# A nanobody against a mango lipid-transfer protein-like target

The surface this nanobody comes to cover is made of short helical stretches and the loops beside them, with a mix of aliphatic, polar and charged side chains. It belongs to a non-specific lipid-transfer protein-like sequence from mango (Mangifera indica), which may be one domain of the full protein. Every structure and outcome here comes from prediction, and nothing has been measured.

Target sequence: MNRLIGLLTILAFLTRPALTAPSCSTVKQQLVPCLGFIKDITDRPSDSCCSGTKEIGDQTKTQGDRQAICECLKNILAVAGTYDKNRIPQIPKTCGVPISLPPIDSSTDCSEAITEYVF

Starting nanobody: EVQLVESGGGLVQPGGSLRLSCAASGRTSRIEVMAWFRQAPGQEREFVAGIEFGDDAKLYADSVRGRFTNSRDNSKNTLYLQMNSLRAEDTAVYYCAARLLLPERNIPGLRRLDYWGQGTLVTVSS

The predicted pose of the binder on its target:
Amino acid sequence: MNRLIGLLTILAFLTRPALTAPSCSTVKQQLVPCLGFIKDITDRPSDSCCSGTKEIGDQTKTQGDRQAICECLKNILAVAGTYDKNRIPQIPKTCGVPISLPPIDSSTDCSEAITEYVF
Amino acid sequence: EVQLVESGGGLVQPGGSLRLSCAASGRTSRIEVMAWFRQAPGQEREFVAGIEFGDDAKLYADSVRGRFTNSRDNSKNTLYLQMNSLRAEDTAVYYCAARLLLPERNIPGLRRLDYWGQGTLVTVSS
Repeated sequence: MNRLIGLLTILAFLTRPALTAPSCSTVKQQLVPCLGFIKDITDRPSDSCCSGTKEIGDQTKTQGDRQAICECLKNILAVAGTYDKNRIPQIPKTCGVPISLPPIDSSTDCSEAITEYVF
Repeated sequence: EVQLVESGGGLVQPGGSLRLSCAASGRTSRIEVMAWFRQAPGQEREFVAGIEFGDDAKLYADSVRGRFTNSRDNSKNTLYLQMNSLRAEDTAVYYCAARLLLPERNIPGLRRLDYWGQGTLVTVSS
């Protein structure tokens, strides 16, 4: 109990929202076009999905930004209904956006998110 | 089980408008996604528009964005597609499809729009 509370507090400090990270409402608005792909309705991300991903990527500059985006996506996806988490990392790769995303679900550890393959 | 019935197709001139309807019946309370697909002769079926029911998120293929508008009437379990500024290349059979909410939200390898209507023909010709 106490260690879990302490970890949540530390994570909150690490995700300082004042730097450059976009708000969660902005992330949601920009990535709504990606839902068709993530929910396996379509076989590839749309151009609108890719444009939104690029805008979020342009605003994601630090490790703190990446962690904040990861936590935001966890919250968005927690109520998104049925989806395939393995399609999430395919979006930046397919769209040519130089960020990486892990498969994201409720068990994803965002403190280690987005560590390597940037275009 | 879910049954889907499309209506509203027909012949229209270029630049005209049509409104398609898809009425859902059966186990409709579990529907999480409804979508429109279309298939022109000799081509593969392609996604047109869809709605995710949780957030009412509206999805569009790039070829129709700005011209087509998706909406629904929850009290009638009906999905609508308002098609404006129609072009000859919009000529196709339009299908309604649905997926029910699965017990688990994250399913690796997920695929499904499991219920499909019979289709309604839209012809755009002068």

Residues are numbered sequentially along each chain, not by an antibody scheme. On the target, one side of the site runs from helical K28–K39 through a loop at D40–S46 to D47 and S48. The other runs from helical I76–V79 through a loop at A80–D84 to K85 and N86.

Mutations are always in the binder. Each variant is built on the working design, the best so far, and compared with it. The first working design is the starting nanobody, which the model cannot place on the target with confidence.

## The CDR3 and CDR1 loops

With L102G and E104D in CDR3, the modelled complex seems more loosely bound. Glycine removes a hydrophobic side chain and frees the backbone, while aspartate keeps the negative charge on a shorter arm. Neither design has a reliable placement, so contacts cannot explain the drop. The pair is discarded.

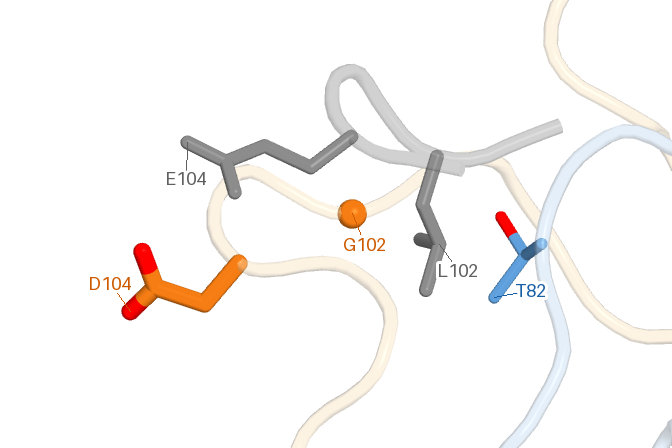
L102G and E104D near target T82, with old side chains in gray, new ones in orange and target residues in blue. Here and below, any dashes link polar atoms that lie close in one sampled model; a bond that most other predictions lack is treated as absent in the text.

R99P with N106R, also in CDR3, appears detrimental to predicted binding. Proline restricts the backbone, and the loop's positive charge moves from one position to another. The placement remains uncertain, leaving no lost contact to point to, and neither mutation is kept.

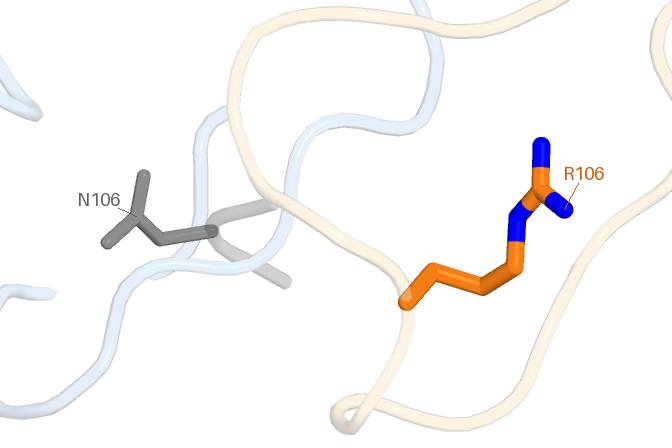
N106R, with the old binder laid onto the new pose and no target residue near enough to draw.

Once E32D is introduced in CDR1, the nanobody becomes a weaker binder in the prediction. The acidic side chain is shortened by one methylene, but there is still no dependable interface in which to interpret that. The starting sequence remains the working design.

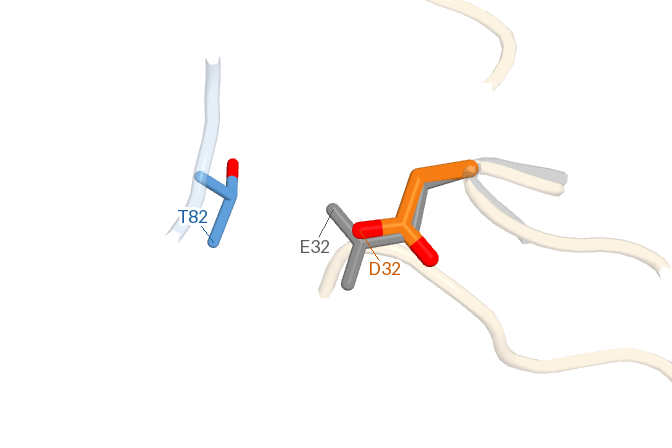
E32D near target T82, with the old binder laid onto the new pose.

## CDR2 and CDR1 at the target surface

E52D, when placed in CDR2 of the working design, is computed to be strongly favorable to binding. A defined pose emerges, in which D52 lies against target K39 and forms a salt bridge with it. Glutamate carries the same charge, so the likely difference is geometry: the shorter, less flexible aspartate may hold its carboxylate where the lysine can meet it. E52D is carried forward.

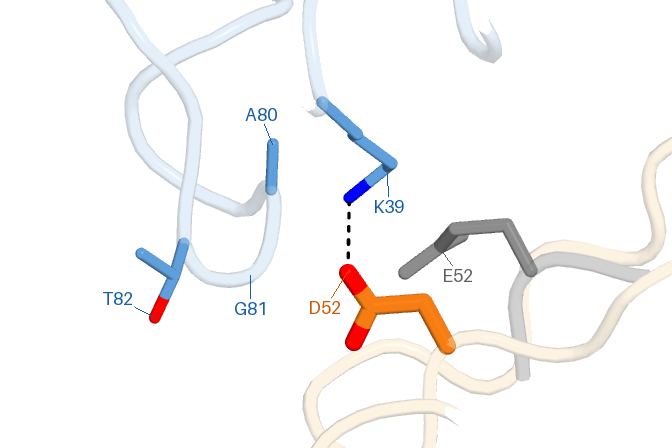
E52D with target K39, A80, G81 and T82.

Next, E32D in CDR1 with L101Q in CDR3: predicted binding improves over the working design. Binder E32 rests against target T82 and hydrogen-bonds to it, whereas D32 only grazes it. Binder L101 brushes the same threonine, and Q101 has no lasting target contact.

Both positions lose contact, so the contacts do not explain the gain. A polar residue may suit a largely exposed position 101, but L101Q is not tested alone. Both mutations join the working design, although E32D by itself fared worse in the starting sequence. An outcome from one background need not transfer to another.

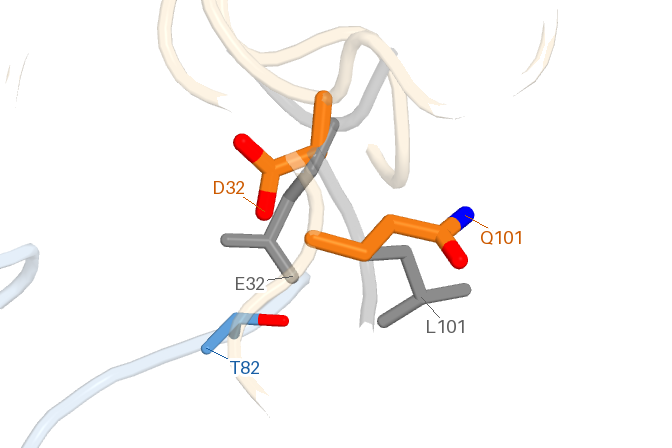
E32D and L101Q near target T82.

With D55E and L59D in CDR2, the predicted complex seems much more loosely bound. Binder D55 forms a salt bridge with target K39, sits against A80 and G81, and hydrogen-bonds to the G81 backbone. Binder L59 leans on target L35. After the change, the model no longer settles on a pose. A carboxylate beside a leucine is a plausible cost, though the longer acid at position 55 could also contribute. The variant is dropped.

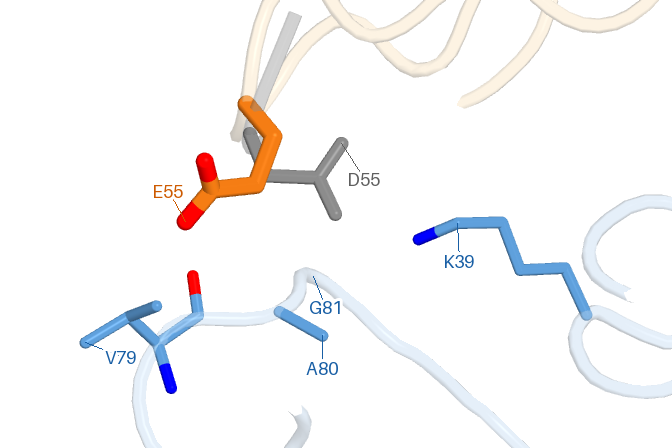
D55E with target K39, V79, A80 and G81, with the variant laid onto the earlier design's pose.

## CDR3 and CDR2 across the two target loops

R105Q in CDR3 appears detrimental to modelled binding. Binder R105 makes a salt bridge with target D40, while the neutral, shorter glutamine finds no stable partner. Because this mutation stands alone, it suggests that a long, positively charged side chain is useful here. R105 stays.

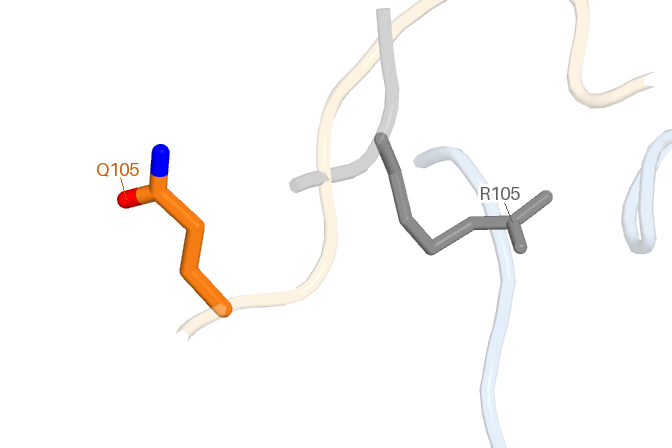
R105Q, with the old binder laid onto the new pose and no target residue within drawing range.

Once D55N in CDR2 and I107N in CDR3 are introduced, the nanobody is predicted to become a much weaker binder. The pose shifts, and N55 gives up the aspartate's contacts, including the salt bridge to target K39, for hydrogen bonds to the backbone of target V79 and A80. Binder I107 lightly touches target D40, and N107 loses even that. The new hydrogen bonds apparently fail to compensate, but either mutation could be responsible. Neither is kept.

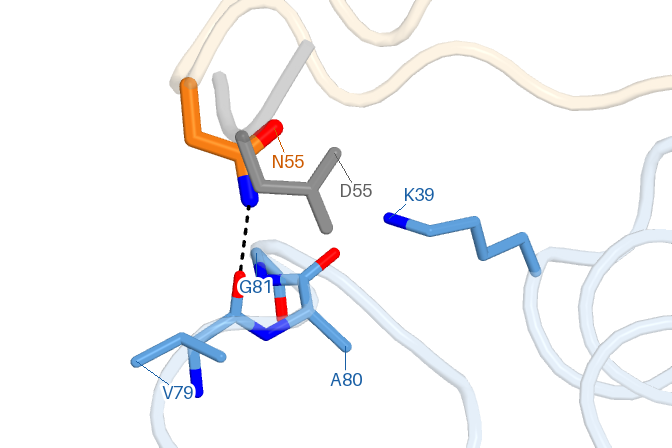
D55N with target K39, V79, A80 and G81.

It seems that A57M in CDR2 with R99D in CDR3 is strongly unfavorable to predicted binding. Binder A57 just reaches target K39, and binder R99 hydrogen-bonds to that lysine's backbone. The variant has no trustworthy pose. Aspartate cannot donate arginine's side-chain hydrogen bonds and may be repelled by nearby target D40, while methionine may crowd a spot that fits alanine. The pair is rejected.

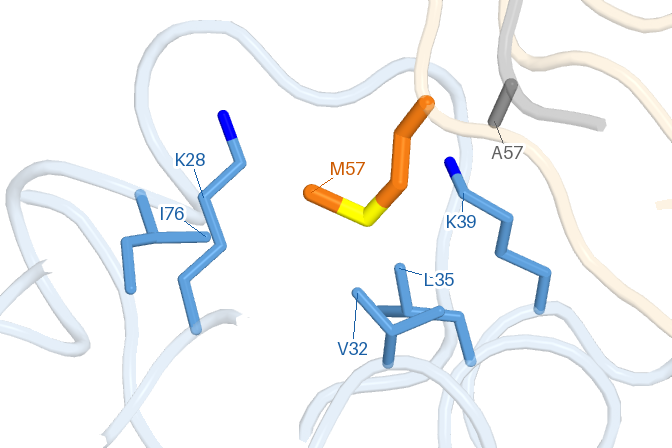
A57M with target K28, V32, L35, K39 and I76.

Then D55L in CDR2 with R105K in CDR3: computed binding improves over the working design. The pose shifts, and position 55 trades its salt bridge for nonpolar contact, with the leucine nestled among target L35, I76, V79 and A80. Position 105 leaves target D40. Its lysine hydrogen-bonds to the backbone of target A78, lies against Y83 and makes a backbone-to-backbone hydrogen bond with that tyrosine.

Elsewhere, binder D32 gains a salt bridge with target K39, binder V33 meets the same lysine, and binder A57 meets target V32. Binder D62 loses its packing against target S48. A reasonable reading is that leucine covers a hydrophobic patch while another acid takes over at K39, though the credit cannot be divided between the mutations. Both are carried forward.

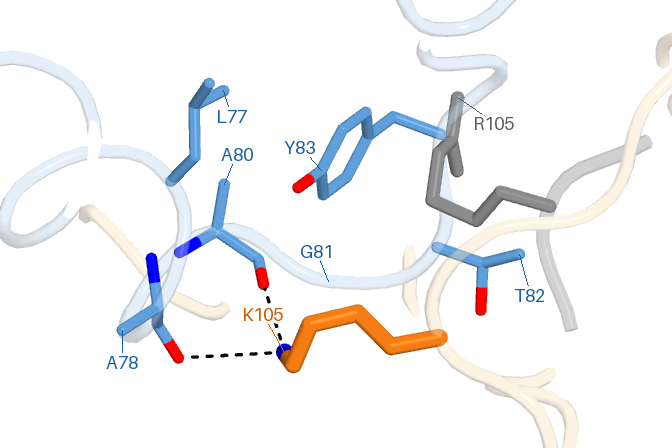
R105K with target L77, A78, A80, G81, T82 and Y83, with the old binder laid onto the new pose.

## Around target K39 and the A80–N86 stretch

With G54L in CDR2 and P108N in CDR3, the modelled complex seems more loosely bound. Binder G54 skims target V79, and L54 presses against A80. Binder P108 is in slight contact with target D84 and N86, and N108 hydrogen-bonds to N86. Despite these local gains, binder D32 and V33 lose their hold on target K39, and binder N106 loses its hydrogen bond to the target K85 backbone. Glycine and proline both influence loop shape, so replacing them may displace other residues. The working design is unchanged.

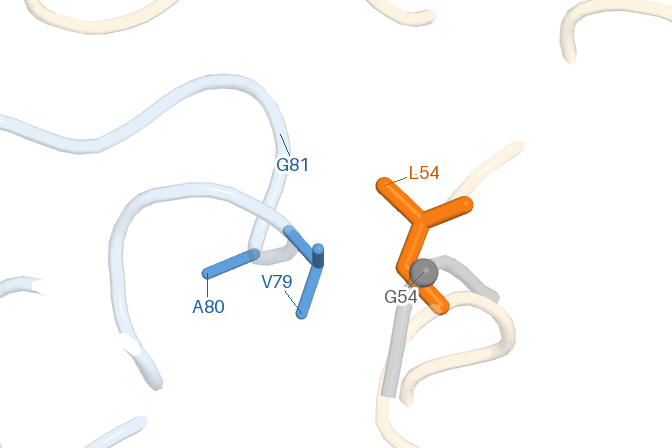
G54L with target V79, A80 and G81.

D32S in CDR1 with L102I in CDR3 appears detrimental to predicted binding. Binder D32 pairs with target K39 and hydrogen-bonds to the T82 backbone, and serine keeps neither interaction. I102 still contacts target T82 but lacks the backbone hydrogen bond that L102 makes. Binder V33 also parts from target K39 and I41.

There are offsets: binder E104 and R111 gain backbone hydrogen bonds to target T82 and D40, respectively, and binder R99 no longer sits close to the like-charged K39. The lost salt bridge probably matters, although isoleucine's branching could also disturb CDR3. Both mutations are dropped.

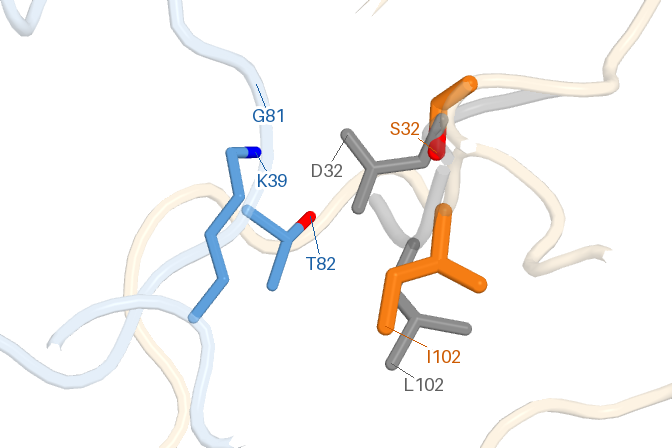
D32S and L102I with target K39, G81 and T82.

Once D52W in CDR2 and L110Y in CDR3 are introduced, the nanobody is expected to become a far weaker binder. W52 spreads over target L35, G36, K39 and I41, but cannot make aspartate's salt bridge. Binder L110 fits against target D40, T82 and Y83, whereas Y110 retains only a faint contact with D40. Binder L59, K105 and L113 pick up target P33, G81 and I41, respectively, and binder D62 loses target S46. The added packing does not seem to repay the lost charge pair and leucine fit, so the variant is set aside.

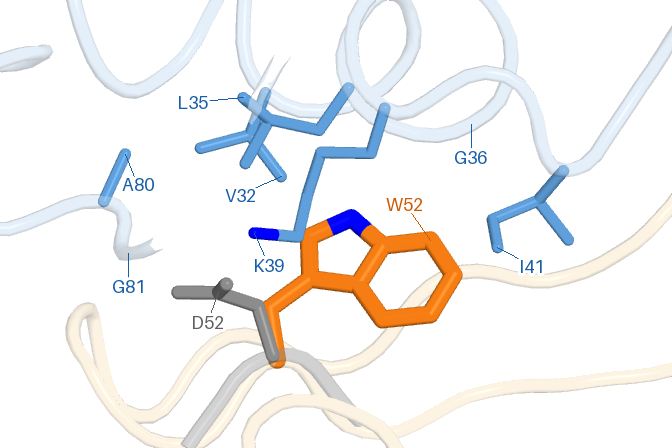
D52W with target V32, L35, G36, K39, I41, A80 and G81.

It seems that Q101E, when placed in CDR3 of the working design, is inconsequential for predicted binding. Glutamine and glutamate both only graze target G81 and T82, which fits a peripheral position where an added negative charge matters little. Q101 is retained.

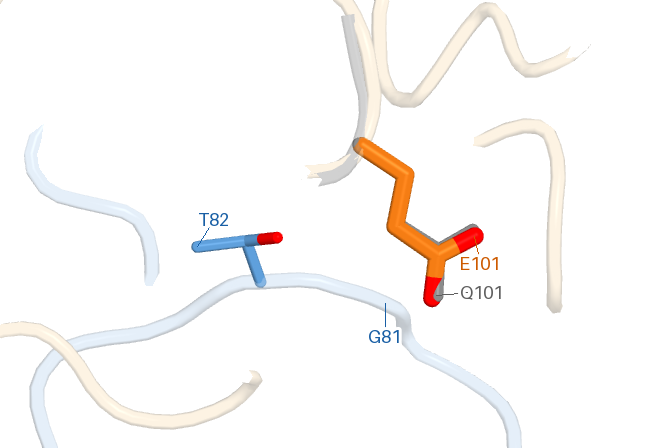
Q101E beside target G81 and T82.

L59N in CDR2 with K105N in CDR3: modelled binding deteriorates sharply versus the working design. Binder L59 sits firmly against target V32 and L35, while N59 makes only glancing contacts with V32, P33, L35 and G36. N105 preserves the backbone hydrogen bond with target Y83 but loses lysine's packing there and its hydrogen bond to A78. Binder Q101 gains contact with target G81. Asparagine is probably too polar for the first position and too short for the second, though their effects are not separated. Neither mutation is kept.

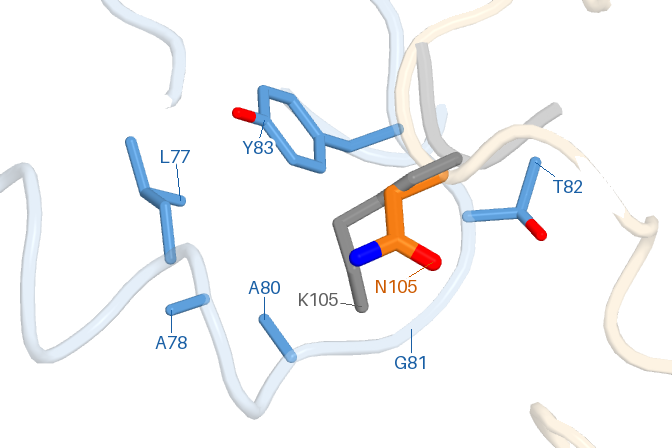
K105N with target L77, A78, A80, G81, T82 and Y83.

## The whole interface

The best design overall carries E32D, E52D, D55L, L101Q and R105K. It is predicted to bind far better than the starting nanobody, and its interface is modelled with confidence.

Final nanobody: EVQLVESGGGLVQPGGSLRLSCAASGRTSRIDVMAWFRQAPGQEREFVAGIDFGLDAKLYADSVRGRFTNSRDNSKNTLYLQMNSLRAEDTAVYYCAARLQLPEKNIPGLRRLDYWGQGTLVTVSS

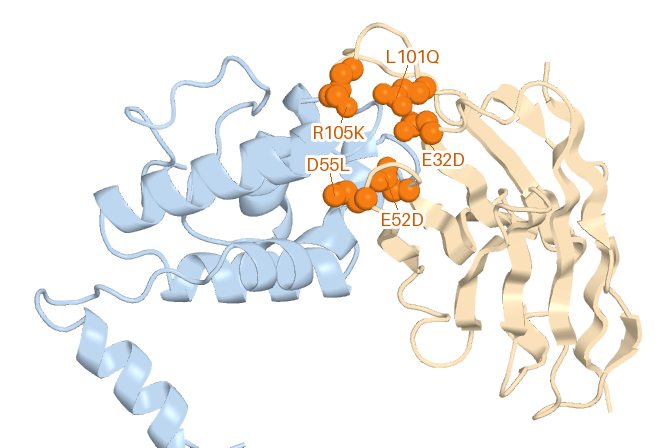
The final complex, with the target in pale blue, the binder in pale orange and side chains that differ from the start as orange spheres.

The predictions favor short acidic side chains around target K39. Aspartate at binder position 52 has the clearest support, since it gives a large gain by itself. D32 supplies another salt bridge in the final pose.

They also favor aliphatic cover for target V32, L35, I76, V79 and A80, provided by binder L55, A57 and L59. Both variants with a polar residue at position 59 fare much worse, although each includes a second mutation.

Along the target's A78–K85 stretch, the modelled CDR3 relies heavily on hydrogen bonds involving backbone, from R99, L102, K105, N106, I107 and G109. The predictions favor a long, basic side chain at position 105 and a leucine at 110, against target D40, T82 and Y83. Position 101 accepts either glutamine or glutamate.

Other contacts are present in the model but untested by mutation. Binder V33, F37 and F47 cover target I41, framework D62 and R65 hydrogen-bond to target S48, and binder R112 forms a salt bridge with target D43.

The predictions argue against short or neutral replacements at position 105, large aromatics at 52 and 110 together, and replacing G54 and P108 together. More generally, they disfavor buying a new local contact at the cost of the charge pairing around target K39.